A binder at this site has to cover a largely helical surface on which nonpolar side chains lie among acids, amides and arginines, so burying the former risks stripping water from the latter. The target was a YCII-related domain-containing protein from Saccharomonospora piscinae, and the binder an 86-residue minibinder. All structures and binding effects described here were computed, and none has been tested by experiment.

The target sequence, possibly a single domain of the protein: MLIMRGISELVEALSTQQRDDIVAGHGRFTEAMKRTGEFVSTHALADTDDSTVVSVSDGDTAVRRGPFHPSEVSMGGYYIVDCADRDRAHAVAAMIPDARLDGVGIEVRPIVYSDAAN

The starting binder, which served as the initial working design: RRRRLLRRSPRPGPFVARSGDVAYVAPAVAIDSVYEDEDGNETTFTLYDPAADLVKVDDPDDLDAAVDAAREYAEDNRDEIEAAFQ

The predicted pose of the binder on its target:
Amino acid sequence: MLIMRGISELVEALSTQQRDDIVAGHGRFTEAMKRTGEFVSTHALADTDDSTVVSVSDGDTAVRRGPFHPSEVSMGGYYIVDCADRDRAHAVAAMIPDARLDGVGIEVRPIVYSDAAN
Amino acid sequence: RRRRLLRRSPRPGPFVARSGDVAYVAPAVAIDSVYEDEDGNETTFTLYDPAADLVKVDDPDDLDAAVDAAREYAEDNRDEIEAAFQ
């Protein structure tokens, strides 16, 4: 799992051209991973302010606005890729346009279980 | 405030990613975008578009040669690579 995480203020400061270049770079990244057979899926996420947290205590459901833990660092989206090893996954993560942005990084998180609808 | 784009230039360049004692290398086009930040300073943001699959380099002594070969390949194929940005 390759997670795009960034400092929200720095991400919000990106120009329209930078945003367009990043979107195009994601397209090329996706096509490259499809050619190697490593691509599984990708999802872009809404702003952190659109998050809610659901919890249940003694049979009572509670819903609160915001992320689980408020932070200056957001989660913009993620890729699921099937790479042969961790070194490959790091190199693949470095291809993601966001990895080159100031205040942004790719969190590489191994998946230990998967189950998909298809 | 959004940063203001000053210039945007493609160039041939290698993509290099290192993880521990290994590296991955490919020929690429590098797209340099120069922006003016909120303090009036110029900052550069470079995107790399690999033109081939990443090649694993297991031996650190081979890295410089692999990088040079990737750069030379990107330079030799510049017209093909730059056609994507016209």

The first step, L54->K, was strongly disfavored by the calculation. From a binder loop, the leucine had rested against target A91 and M95, whereas the lysine variant could not be placed reliably on the target. A charged amine probably suited that nonpolar patch poorly.

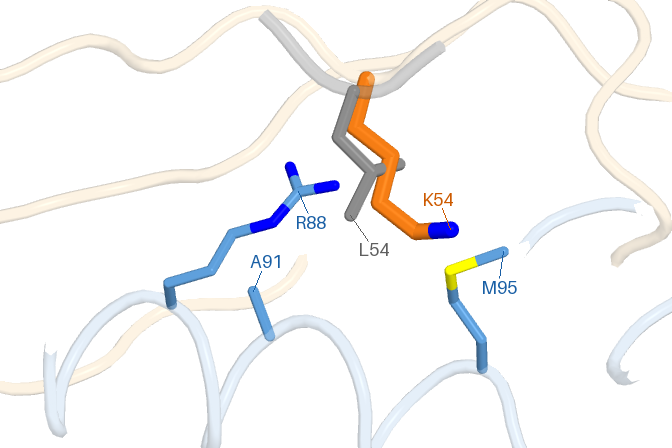
L54->K overlaid on the earlier pose near target R88, A91 and M95, with the old side chain gray, the new one orange and target residues blue. In every panel, a dashed line is a polar contact in that particular model; a bond that most other predictions lack is treated as absent in the text.

R8->D, in the first strand, was expected to give a weaker binder. The arginine had lain against target Q17 and formed a salt bridge with target D21. Aspartate, shorter and of the same charge as D21, found no lasting partner. The hydrogen bonds from binder R2 and R3 to target T16 and A13 also disappeared, suggesting that R8 helped position the amino terminus.

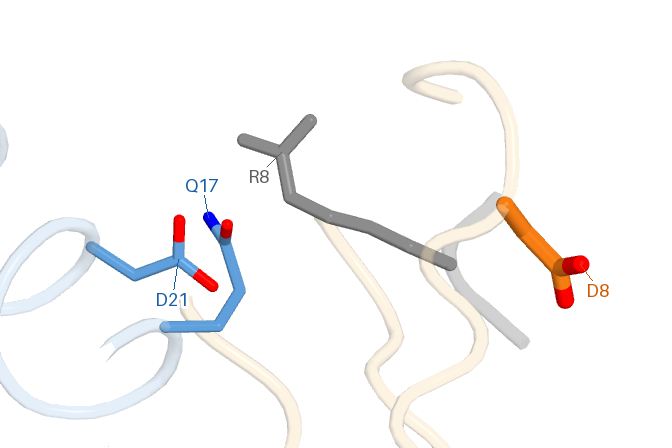
R8->D with target Q17 and D21.

Y35->T, in the second strand, was strongly favored and entered the working design. Tyrosine had leaned on target S15 and Q18, which threonine only grazed. Meanwhile binder S33 gained contact with target Q18, binder R2 with target R19, and binder F15 with target R100. Removing the bulky ring may have let the surrounding surfaces settle closer together.

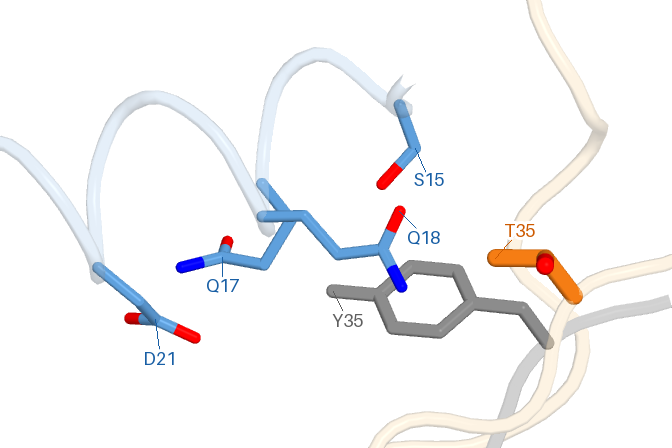
Y35->T with target S15, Q17, Q18 and D21.

L47->Y, in the third strand, was disfavored. Leucine had touched target D21 and P97; tyrosine kept D21 but exchanged P97 for R100. Binder F15, S33 and F45 lost their respective contacts with target R100, Q18 and I22, as though accommodating the larger ring disturbed the fit elsewhere.

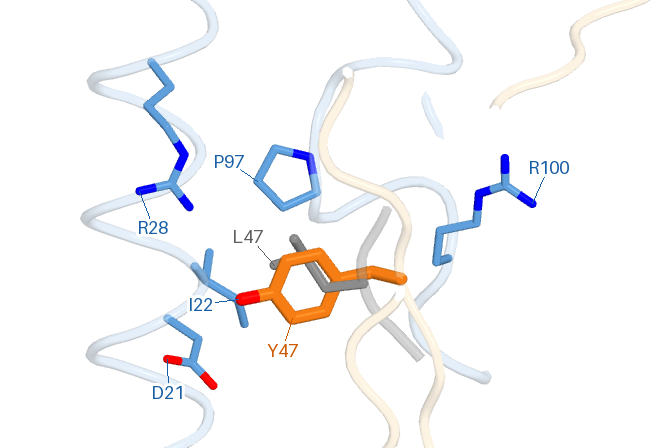
L47->Y with target D21, I22, R28, P97 and R100.

With D53->Y, the design was expected to be a much weaker binder. This loop aspartate had formed a salt bridge with target R35. Tyrosine lay against target R35 and T36 and hydrogen-bonded to the R35 backbone, but these neutral contacts apparently could not replace the charge pair.

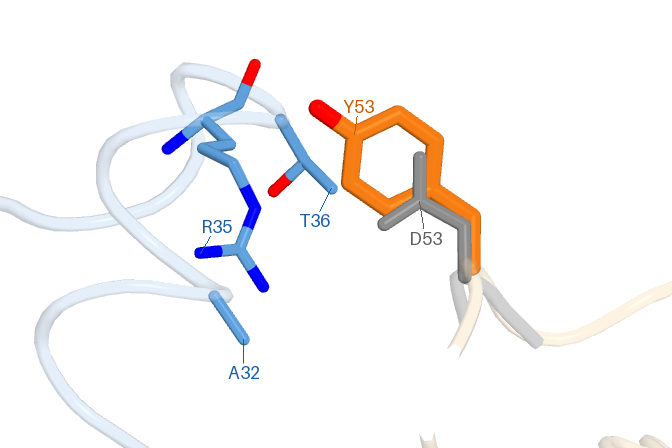
D53->Y with target A32, R35 and T36.

F15->S, in the first strand, was strongly disfavored. The phenyl ring had spanned target A94, M95 and R100, and with serine no dependable binding arrangement emerged. A small hydroxyl side chain presumably left too much of that surface uncovered.

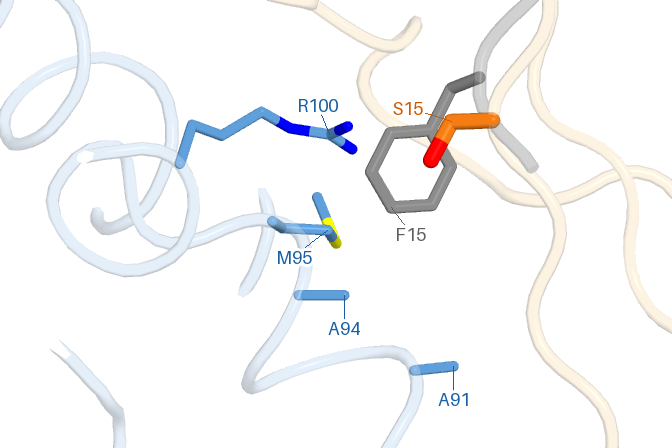
F15->S overlaid on the earlier pose, with target A91, A94, M95 and R100.

P50->G was expected to weaken binding greatly. The third-strand proline had sat against target M95, while glycine made no consistent contact. Both the loss of a nonpolar ring and the added backbone freedom could have contributed.

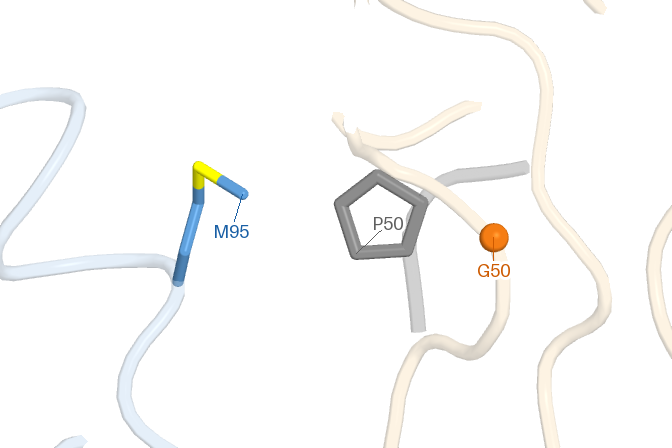
P50->G with target M95.

S19->D, in the first strand, was strongly disfavored by the calculation. Serine had fitted against target D87 and H90, hydrogen-bonding to both. Aspartate kept the bond to H90 but put a negative charge beside D87, a likely source of repulsion. Binder F45 also lost a contact with target Q18.

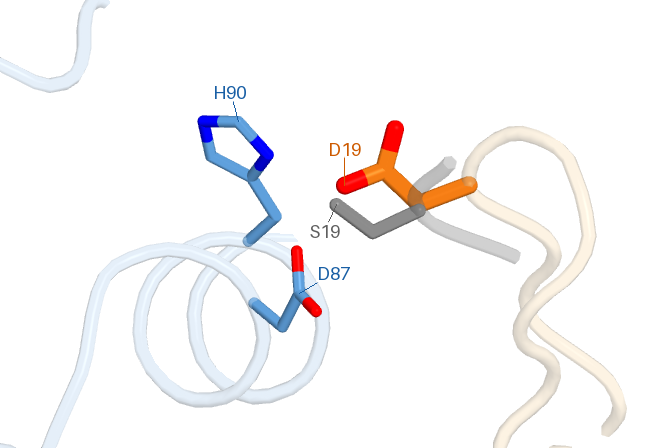
S19->D with target D87 and H90.

Y48->I was expected to give a stronger binder, and it joined T35 in the working design. Both side chains lay against target R100, and binder F15 lost its contact with that arginine, so the contacts did not explain the gain. The beta-branched isoleucine may simply have suited its place in the third strand.

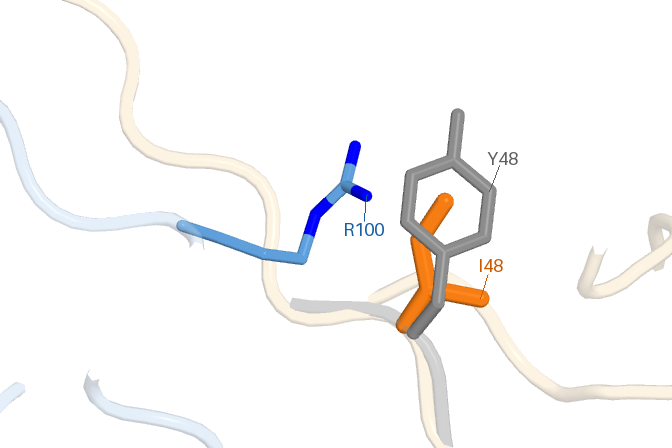
Y48->I with target R100.

L47->Y, now tried alongside I48, was disfavored. Here leucine had contacted target D21, whereas tyrosine reached target G25 and P97 and hydrogen-bonded to target R28. Binder S33 lost its hydrogen bond to target Q18. In both backgrounds, then, the ring made new contacts while disturbing that pairing, which may have been part of its cost.

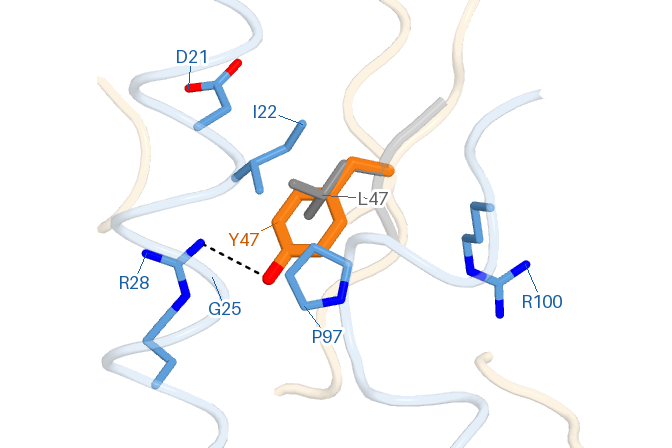
L47->Y with target D21, I22, G25, R28, P97 and R100.

T46->I, in the same strand, was strongly disfavored, leaving the binder's placement uncertain. Threonine had only brushed target R100, which hardly accounted for so large an effect. Its role may have lain within the binder itself.

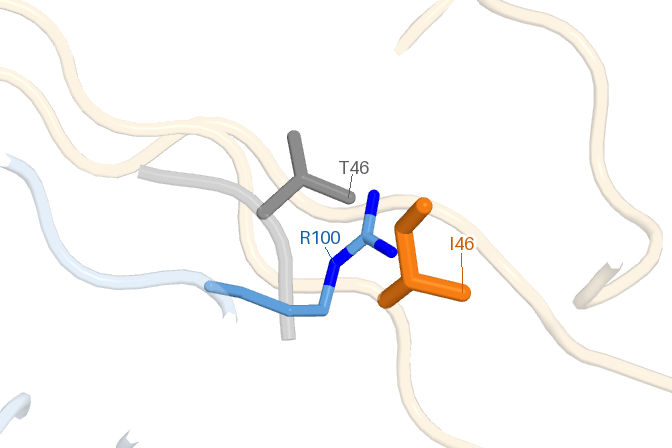
T46->I overlaid on the earlier pose, with target R100.

When S19->D was repeated on the updated working design, a much weaker binder was expected. Where serine had hydrogen-bonded to target D87 and H90, aspartate this time yielded no trustworthy complex, consistent with a penalty for bringing two carboxylates together.

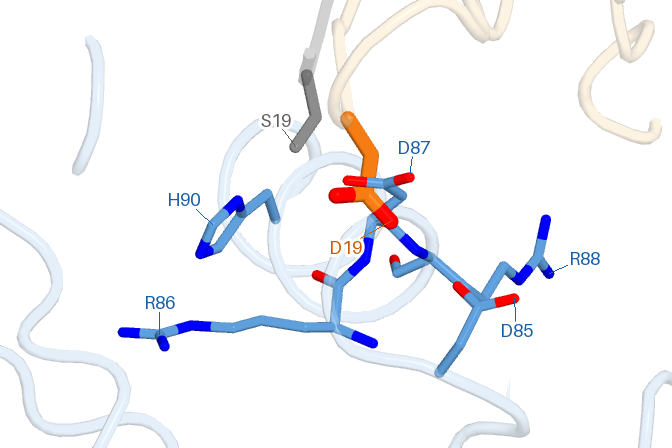
S19->D overlaid on the earlier pose, with target D85, R86, D87, R88 and H90.

S19->N was strongly disfavored, and no well-defined arrangement replaced the serine's bonds to target D87 and H90. Since asparagine is neutral, charge alone could not explain this position. Both replacements were larger than serine, suggesting that the site called for the size and geometry of a small hydroxyl.

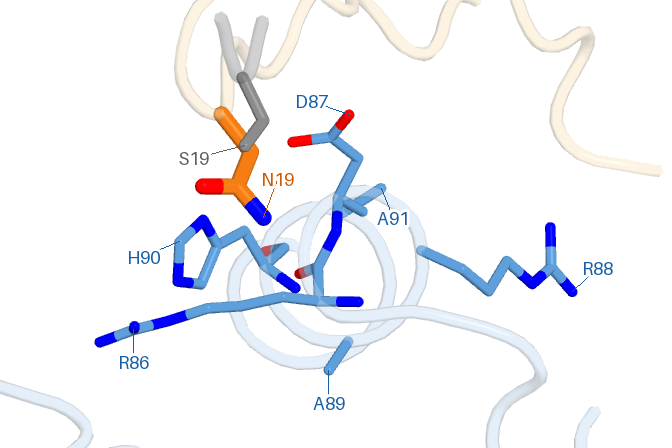
S19->N overlaid on the earlier pose, with target R86 through A91.

R2->Q, in the amino-terminal loop, left predicted binding essentially unchanged, and the working design kept arginine. Glutamine preserved the hydrogen bond to target T16 and removed the like-charge approach to target R19. It traded contact with R19 for target L14 and S15, including a hydrogen bond to the L14 backbone, while binder L47 picked up target I22. The gains and losses seemingly balanced.

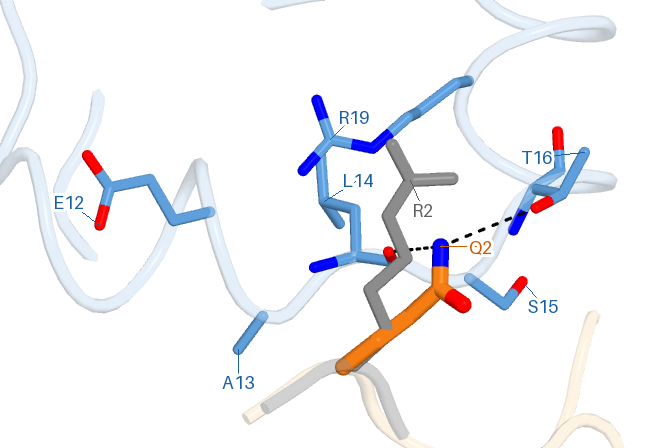
R2->Q with target E12 through T16 and R19.

L54->A was expected to weaken binding. Leucine had covered target A91 and M95, but alanine scarcely reached M95. Binder F15 regained target R100, and binder S33 lost its hydrogen bond to target Q18. Taken with the lysine result, this suggested that the position needed both nonpolar character and enough length to reach the helix.

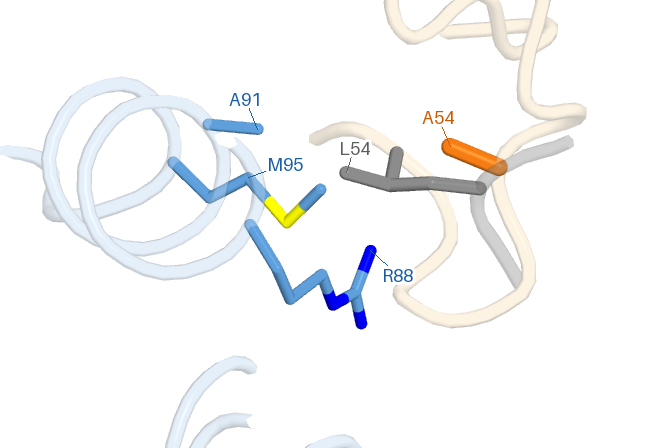
L54->A with target R88, A91 and M95.

S33->A, in the second strand, was disfavored by the calculation. Serine had nestled against target Q18 and hydrogen-bonded to it, while alanine made only glancing contact. Because the mutation removed just the hydroxyl, it pointed fairly directly to the value of that bond.

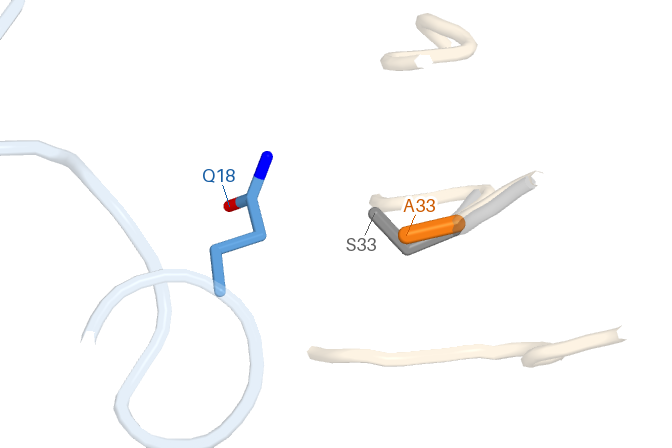
S33->A with target Q18.

The reversion T35->Y was expected to produce a weaker binder. Threonine had skimmed target S15 and Q18, and the restored ring lay against Q18. However, binder S33 lost its hydrogen bond to that glutamine, and binder R3 lost both its packing and its backbone hydrogen bond with target A13. Again, bulk here appeared to obstruct contacts elsewhere.

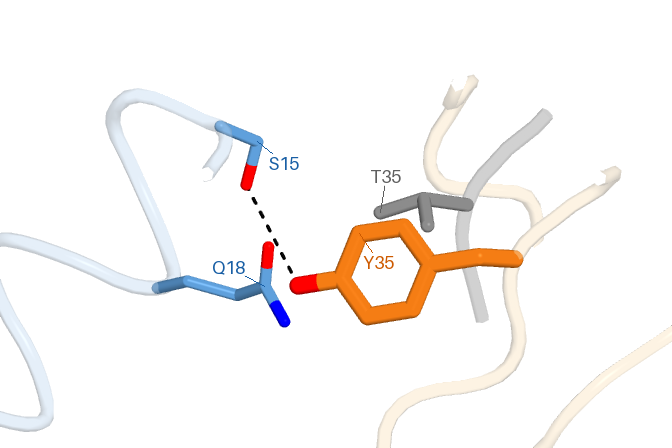
T35->Y with target S15 and Q18.

K56->I, in the fourth strand, was strongly disfavored and gave no reliable model of the complex. Lysine had made only marginal contact with target D85. Longer-range attraction to that acid might have mattered, but direct contacts left the size of the effect unexplained.

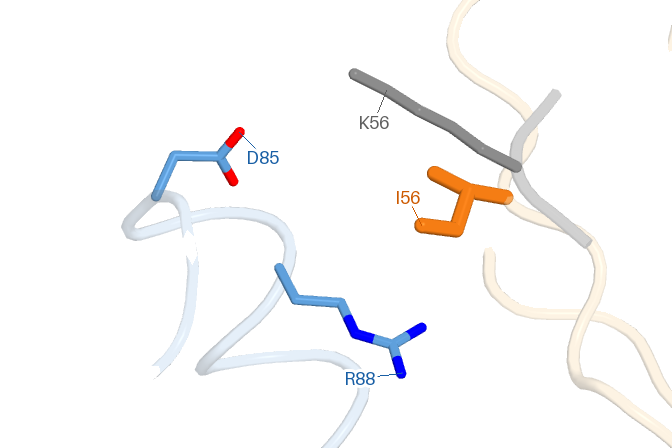
K56->I overlaid on the earlier pose, with target D85 and R88.

With V22->M, in the second strand, binding was expected to be much weaker. Valine had sat against target D87, and the methionine variant had no convincing placement. A longer, more flexible chain may have fitted poorly where the compact, branched one had been.

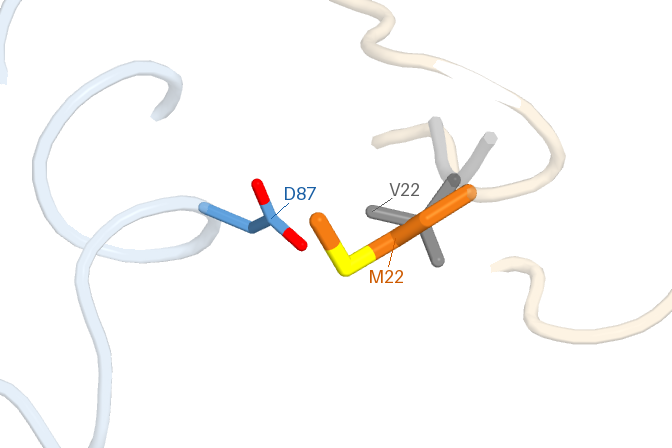
V22->M overlaid on the earlier pose, with target D87.

The best design overall carried Y35->T + Y48->I. Its interface was modeled with confidence, and it was expected to be a much stronger binder than the starting design.

Its sequence: RRRRLLRRSPRPGPFVARSGDVAYVAPAVAIDSVTEDEDGNETTFTLIDPAADLVKVDDPDDLDAAVDAAREYAEDNRDEIEAAFQ

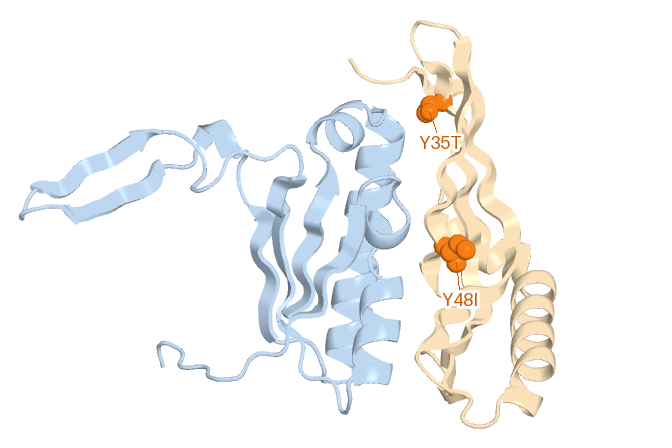
The whole final complex, with the target pale blue, the binder pale orange and the side chains from Y35->T + Y48->I as orange spheres.

Against this target, the predictions favored nonpolar cover around target A91, A94 and M95, supplied by the binder's aromatic F15, proline P50 and aliphatic L54. Around that patch they favored complementary charges, with binder R8 facing target D21 and binder D53 facing target R35; the bridge from binder D49 to target R28 persisted but was never probed. Small hydroxyls were preferred at binder S19, against target D87 and H90, and at binder S33, against target Q18.

Elsewhere on the binder, the calculation preferred modest, branched side chains at V22, T35, L47 and I48, and tolerated either arginine or glutamine at position 2. It also favored keeping the polar T46 and K56 over isoleucine, despite their slight contacts. The changes it argued against were shrinking or charging the nonpolar cover, breaking the salt bridges, placing an acid beside target D21 or D87, and adding bulk at binder positions 19, 22, 35 or 47, even when the larger side chain made contacts of its own.